The target was large ribosomal subunit protein uL29 from the Parcubacteria group.

Target sequence: MLQFKELENRSVNDLQQVLKDSRQKLQELRFKVASKQLKNIREIRSVRLTIAHILTILQRRRAAAPDQGTSPADATTKHQSL

Starting nanobody sequence: QVQLVESGGGSVQAGGSLRLSCAASGNTSDIKAMGWFRQGPGKEREGVASIDLRRGITYYTDSVKGRFTISQDNAKNTIYLQMNSLKPEDTAMYFCAGATGGYASRLYAIFYDYWGRGTQVTVSS

Modelled complex:
Amino acid sequence: MLQFKELENRSVNDLQQVLKDSRQKLQELRFKVASKQLKNIREIRSVRLTIAHILTILQRRRAAAPDQGTSPADATTKHQSL
Amino acid sequence: QVQLVESGGGSVQAGGSLRLSCAASGNTSDIKAMGWFRQGPGKEREGVASIDLRRGITYYTDSVKGRFTISQDNAKNTIYLQMNSLKPEDTAMYFCAGATGGYASRLYAIFYDYWGRGTQVTVSS
Repeated sequence: MLQFKELENRSVNDLQQVLKDSRQKLQELRFKVASKQLKNIREIRSVRLTIAHILTILQRRRAAAPDQGTSPADATTKHQSL
Repeated sequence: QVQLVESGGGSVQAGGSLRLSCAASGNTSDIKAMGWFRQGPGKEREGVASIDLRRGITYYTDSVKGRFTISQDNAKNTIYLQMNSLKPEDTAMYFCAGATGGYASRLYAIFYDYWGRGTQVTVSS
């Protein structure tokens, strides 16, 4: 399990990469549980906690960044090559 | 079953060099990356260097860049850590680790499935 303090000092790019890899690890562990191949279910909890810590840090950093404007929720027709 | 066995640890004066080896044995065909971690007195374990075994891509923590070099010998299922310009801060138990997943985050222990018992490195001033 990665401690929140250890993760907080990492760059956004590093945190995003660790998040991606943690989600991949969690998927693999869930498959092992379904196949009854996992011997230590605490590993799943550890990975889930790591994901939660990363998401909290990333959310804090987005809240600290200047907002560039209003939501793009206004309806605009997007053209695709159809 | 995979076993990782470290060797090459010891005591050296500051500025000196050591070369660590880690031999992997058993069902090693699924190992996609290997790396070195260390734990100093009263500190948490940290990643030092790692290597993607297929691509040969290496990763280093900032404090060892330019001083440490990780390398591999695929024919022997062995990795090495050449440690040059050693400092007292490098004093730690050094662990070899192996990963079966194809993760890009190579310096985080959570992604490593197999661990050696460690070898002590002591750097005196």

All structures and outcomes described here were computed rather than measured, and may not reflect real binding.

## Step 1: Phe111→Ile

The first edit placed isoleucine at nanobody position 111 (numbered sequentially along the chain), in CDR3, where phenylalanine had rested against target residues Val18, Asp21, Ser22 and Lys25. Swapped into the starting baseline, Phe111→Ile was predicted to impair binding severely. The variant could not be placed reliably on the target, perhaps because a short, branched side chain could not cover the same surface as the ring.

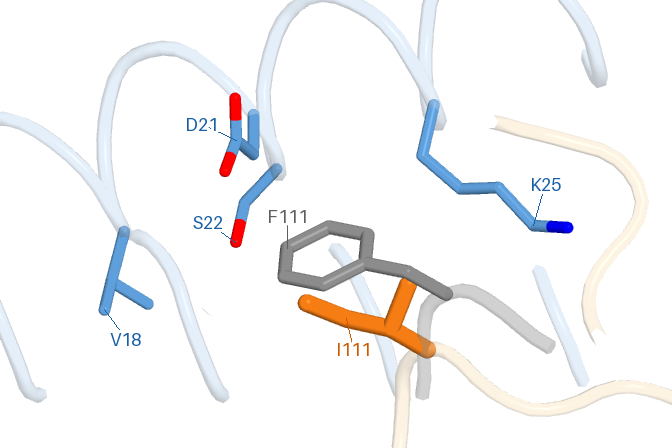
Phe111→Ile beside target Val18, Asp21, Ser22 and Lys25, with the old side chain in gray, the new one in orange and target residues in blue. The close-ups each come from a single predicted structure, whose polar contacts are dashed; the discussion ignores those that don't recur across predictions.

## Step 2: Tyr103→Ile

Isoleucine next replaced Tyr103 of CDR3, which lay along target Asp21, Gln24, Lys25 and Glu28 and hydrogen-bonded to Glu28. The variant performed worse than the baseline in the prediction. Its contacts were uncertain, but isoleucine offered neither an aromatic face nor a hydroxyl, and either loss could have mattered.

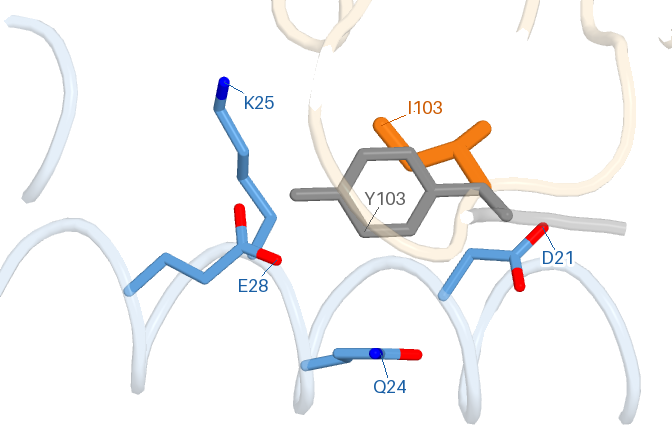
Tyr103→Ile with target Asp21, Gln24, Lys25 and Glu28.

## Step 3: Phe111→Leu

The binder's Phe111, seated on target Val18, Asp21, Ser22 and Lys25, was changed to leucine. This edit was expected to weaken binding, though less than isoleucine had. Again no dependable arrangement emerged, suggesting that hydrophobicity alone could not substitute for the size and flatness of the ring.

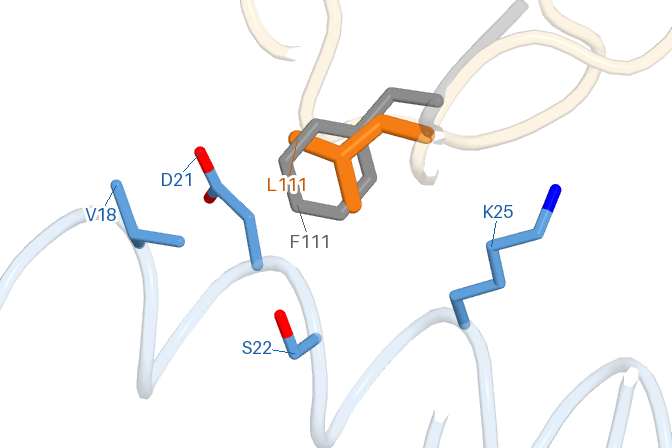
Phe111→Leu with target Val18, Asp21, Ser22 and Lys25.

## Step 4: Tyr103→Asp

Aspartate was substituted for the binder's Tyr103, which spanned the target helix from Asp21 to Glu28. Under this edit, the modelled interaction was disfavoured. The binding geometry was unresolved, but the edit removed the ring and probably brought a negative charge near those two acidic residues.

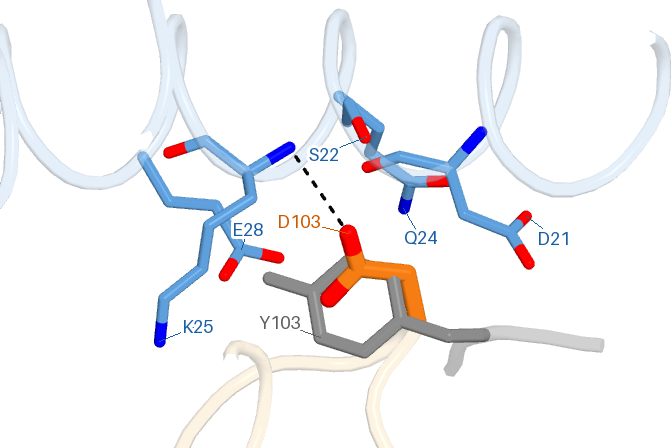
Tyr103→Asp with target Asp21, Ser22, Gln24, Lys25 and Glu28.

## Step 5: Ala109→Thr

Ala109, a CDR3 residue with no persistent target contact, became threonine. Introduced into the baseline, the edit boosted predicted binding and was carried forward. Thr109 only grazed target Leu2, which seemed too little to explain the gain; its branched side chain may instead have steadied the loop.

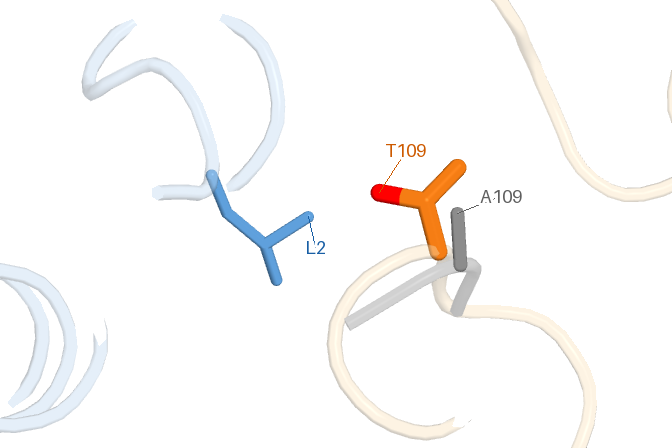
Ala109→Thr with target Leu2.

## Step 6: Tyr108→Lys

Lysine replaced Tyr108 of CDR3, which leaned on target Leu2 and Val18 and hydrogen-bonded to Arg10. Against the target, this variant was computed to perform far worse than the baseline, and its position could not be established. Lysine presumably covered the two hydrophobic residues poorly and may have been repelled by Arg10.

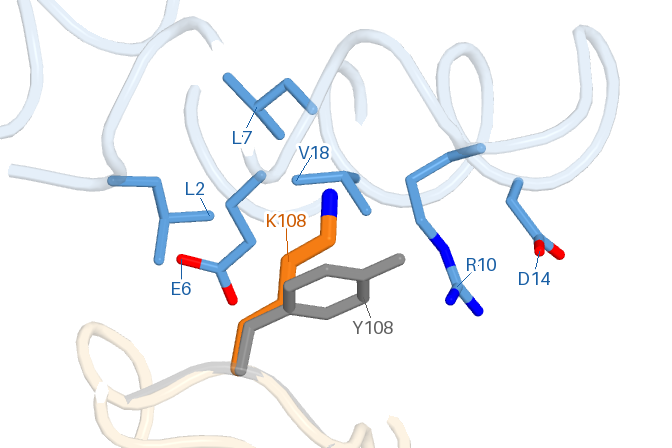
Tyr108→Lys, laid onto the earlier design's pose, with target Leu2, Glu6, Leu7, Arg10, Asp14 and Val18.

## Step 7: Tyr108→His

The same tyrosine, in contact with target Leu2, Val18 and Arg10, was then exchanged for histidine. The prediction was that Tyr108→His weakened binding. His108 touched target Leu7 in place of the former partners. The binder's Ile110 traded target Met1 for Val47, while its Ala104 and Ser105 lost packing against Gln17 and Asp21, respectively. The smaller, more polar ring apparently could not bridge the same patch, letting the loop shift.

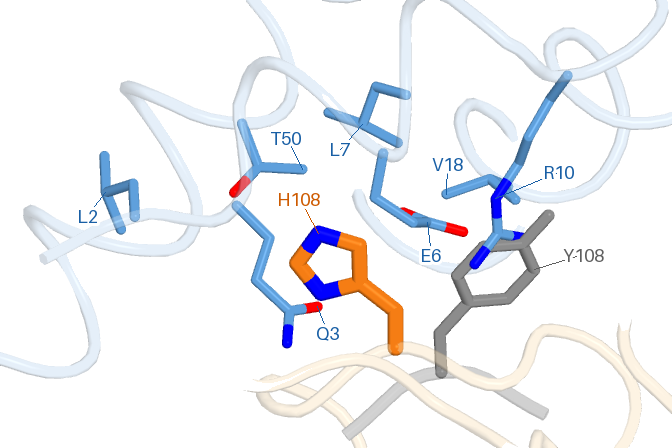
Tyr108→His with target residues including Leu2, Leu7, Arg10 and Val18.

## Step 8: Ala33→Leu

In CDR1, leucine replaced Ala33, which had no lasting contact with the target. With this edit, interaction was predicted to be favoured, and the variant became the baseline, retaining Thr109. Leu33 had no regular target partner either, so the contacts did not explain the gain. Better packing within the nanobody was one possibility.

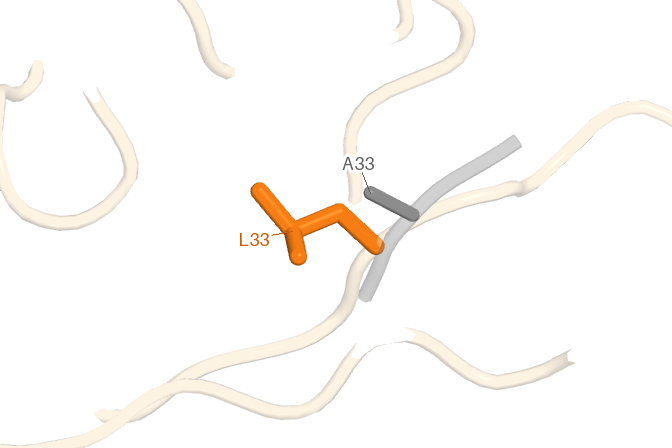
Ala33→Leu, with no target residue close enough to be drawn.

## Step 9: Tyr103→Ser

Serine was tried in place of the binder's Tyr103, which in this baseline lay against target Asp21, Gln24 and Lys25 and hydrogen-bonded to Glu28. Swapped in, it impaired modelled binding. Ser103 touched and hydrogen-bonded to Asp21 but reached none of the other partners, and the binder's framework Glu44 lost contact with target Gln3. A local hydrogen bond seemed a poor exchange for broad coverage of the helix.

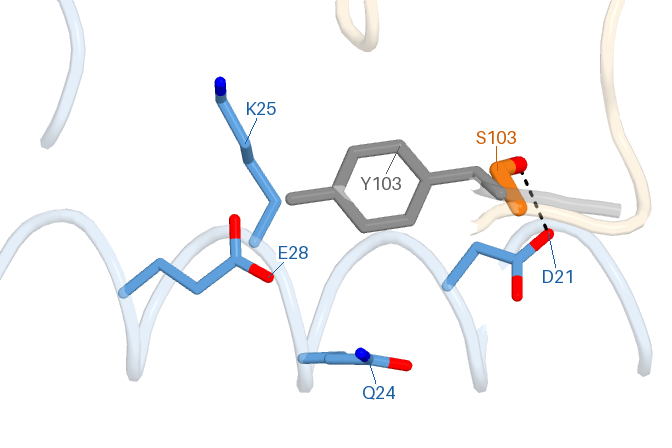
Tyr103→Ser with target Asp21, Gln24, Lys25 and Glu28.

## Step 10: Tyr103→Asn

The binder's Tyr103, with the same contacts to target Asp21, Gln24, Lys25 and Glu28, was changed to asparagine. The variant was predicted to perform worse than the baseline. Asn103 hydrogen-bonded to target Gln24, and the binder's Tyr108 gained a hydrogen bond to Asp14. However, the binder's Ala104 lost its backbone bond to target Asp21, and Ser105 lost contact with Val18. The tyrosine may therefore also have helped to seat its neighbours.

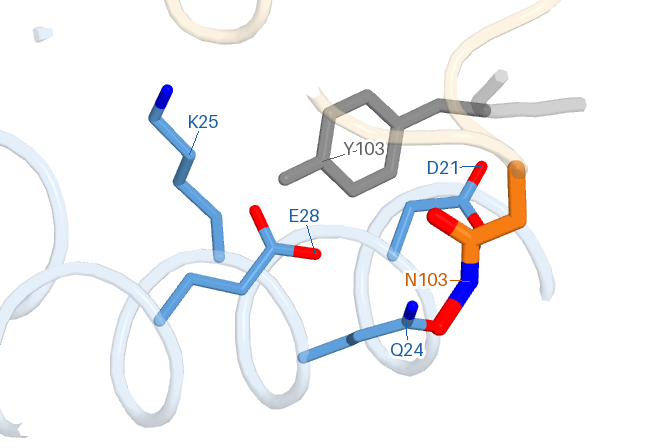
Tyr103→Asn with target Asp21, Gln24, Lys25 and Glu28.

## Step 11: Phe111→Tyr

This edit added a hydroxyl to the binder ring that covered target Val18, Asp21, Ser22 and Lys25. Binding was expected to weaken as a result. Tyr111 hydrogen-bonded to the backbone of Val18 and to both backbone and side chain of Ser22, and kept the ring's packing except against Val18. Target Glu28 gained a hydrogen bond from the binder's Thr100 but also came near its like-charged Asp113. The new bonds may not have repaid the cost of burying a polar group where a plain ring had fitted.

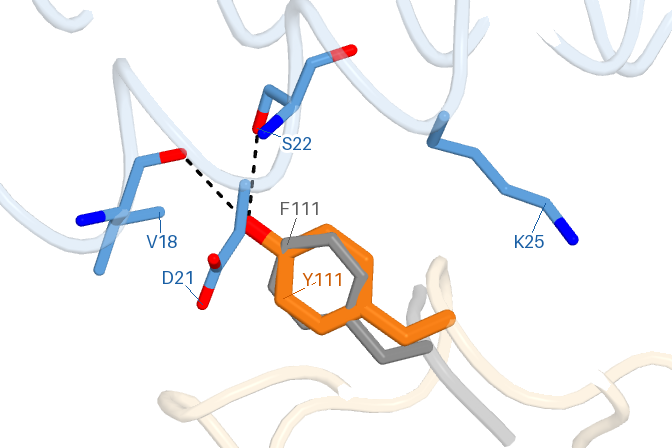
Phe111→Tyr with target Val18, Asp21, Ser22 and Lys25.

## Step 12: Ser105→Asp

Aspartate replaced Ser105 of CDR3, which nestled against target Val18 and Asp21 and hydrogen-bonded to Asp21 through both side chain and backbone. Under this variant, the computed interaction was strongly disfavoured. Asp105 kept the backbone bond and the Val18 contact and formed a salt bridge with target Arg10, against which the binder's Tyr108 now also packed. These gains were probably outweighed by replacing a hydrogen-bond donor to Asp21 with a repelling carboxylate.

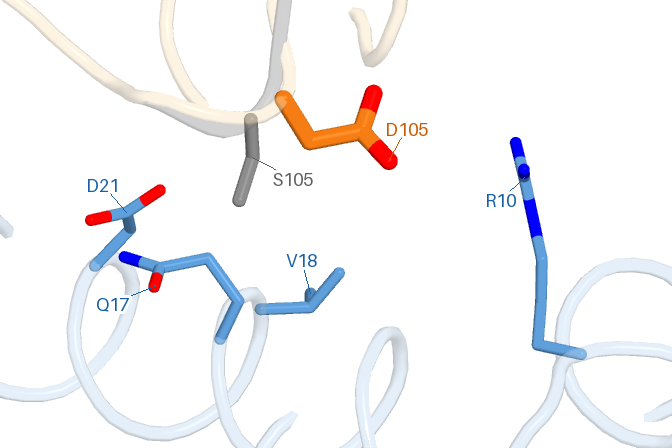
Ser105→Asp with target Arg10, Gln17, Val18 and Asp21.

## Step 13: Tyr108→His

Histidine was tried again at binder position 108, now with Leu33 present; the tyrosine still contacted target Leu2, Val18 and Arg10. Placed in this baseline, the edit was predicted to impair binding greatly, and no trustworthy placement was found. The result supported a need for tyrosine's reach, although the contacts did not reveal why the penalty was larger than in step 7.

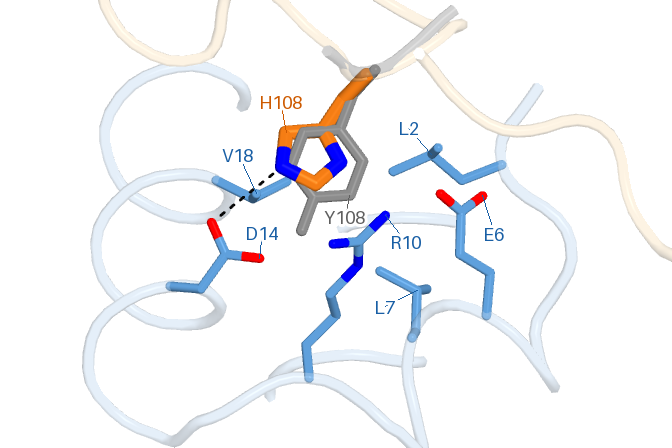
Tyr108→His with target Leu2, Glu6, Leu7, Arg10, Asp14 and Val18.

## Step 14: Arg54→Ala

Arg54 of CDR2, which had no consistent partner on the target, was shortened to alanine. The variant performed on par with the baseline in the prediction and was not retained. Ala54 likewise made no stable contact, suggesting that the arginine's charge and length contributed little.

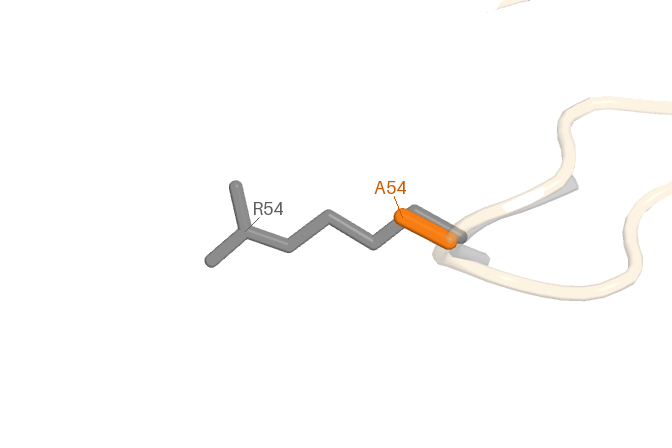
Arg54→Ala, with no target residue near enough to be shown.

## Step 15: Ser105→Phe

Phenylalanine replaced the binder's Ser105, which touched target Val18 and hydrogen-bonded to Asp21. The expected effect was weaker binding. Phe105 kept the backbone bond and spread over target Arg10, Asp14, Gln17 and Val18, but the side-chain bond to Asp21 was gone. The binder's Phe111 also lost contact with Val18, while its Asp113 moved away from the like-charged target Glu43. As with aspartate, new contacts apparently could not compensate for the small hydroxyl-bearing side chain.

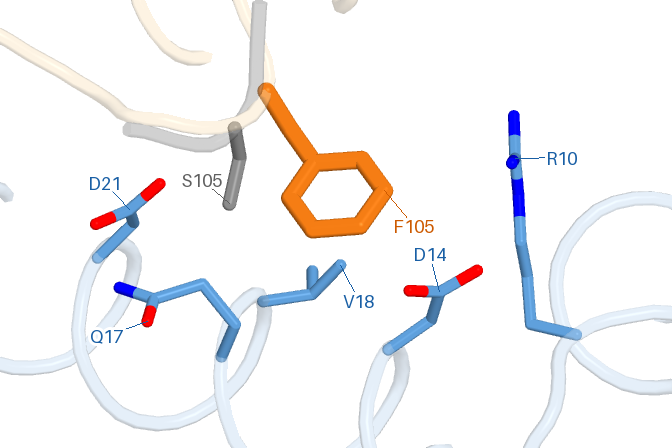
Ser105→Phe with target Arg10, Asp14, Gln17, Val18 and Asp21.

## Step 16: Asp52→Asn

Asp52, another CDR2 residue without a sustained target contact, was converted to its neutral amide. The modelled interaction was essentially unaffected, and the baseline was kept. Asn52 did not engage the target either, so the charge here appeared unimportant.

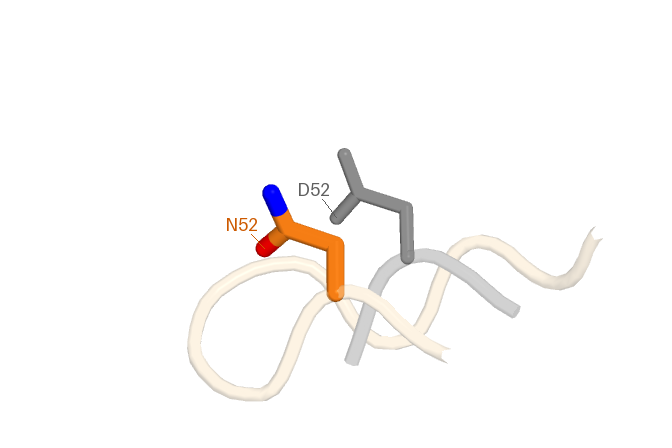
Asp52→Asn, with no target residue close enough to appear.

## Step 17: Met34→Arg, Gly102→Ala and Arg106→Ala

Three edits were made together: Met34→Arg in CDR1, and Gly102→Ala and Arg106→Ala in CDR3. None of the original residues had a regular contact with the target. Swapped into the baseline, the set boosted predicted binding and was kept.

Ala102 just brushed target Gln24, while Arg34 and Ala106 made no persistent contact. Elsewhere, the binder's Thr100 gained a hydrogen bond to target Lys32, its Ser105 gained one to the backbone of Val18, and its Glu44 lost contact with Gln3. The edits may have adjusted the shape or flexibility of CDR3, but the gain could not be assigned to any one of them.

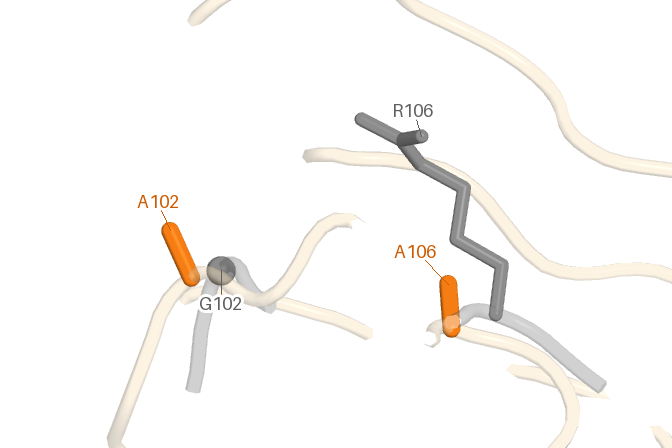
Gly102→Ala and Arg106→Ala, with no target residue close enough to be drawn.

## The resulting design and the target's preferences

The best design came from step 17 and carried Ala33→Leu, Met34→Arg, Gly102→Ala, Arg106→Ala and Ala109→Thr. It was predicted to bind far better than the starting nanobody, and its interface was modelled with confidence.

Final nanobody sequence: QVQLVESGGGSVQAGGSLRLSCAASGNTSDIKLRGWFRQGPGKEREGVASIDLRRGITYYTDSVKGRFTISQDNAKNTIYLQMNSLKPEDTAMYFCAGATGAYASALYTIFYDYWGRGTQVTVSS

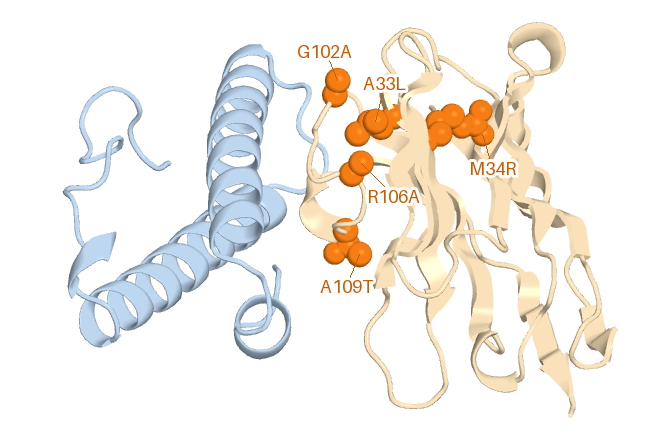
The whole final complex, with the target in pale blue, the binder in pale orange and side chains that differ from the start as orange spheres.

The predictions favoured a binder that laid CDR3 along the target helix from Gln17 to Lys32, with four positions preferring their original residue to every alternative tried. Position 103 was best served by tyrosine, which covered target Asp21, Gln24 and Lys25 and reached Glu28. Position 105 called for the small hydrogen-bond donor serine beside Asp21. Position 108 favoured tyrosine, which joined hydrophobic contact on Leu2 and Val18 to a hydrogen bond with Arg10, and position 111 favoured the nonpolar ring of phenylalanine between Val18 and Lys25.

Several binder residues supported this core but were never varied. Ala104 touched target Gln17 and bonded through its backbone to Asp21, Ile110 rested on Met1, Leu2 and Thr50, Thr100 hydrogen-bonded to Lys32, and Asp113 formed a salt bridge with Lys25.

The predictions argued against shrinking the three aromatic residues, adding a hydroxyl at 111, adding bulk at 105, or placing like charges near target Asp21 or Arg10, even where an edit brought a new hydrogen bond or salt bridge. They favoured keeping this core intact and editing CDR1 and CDR3 positions that had little or no direct contact with the target.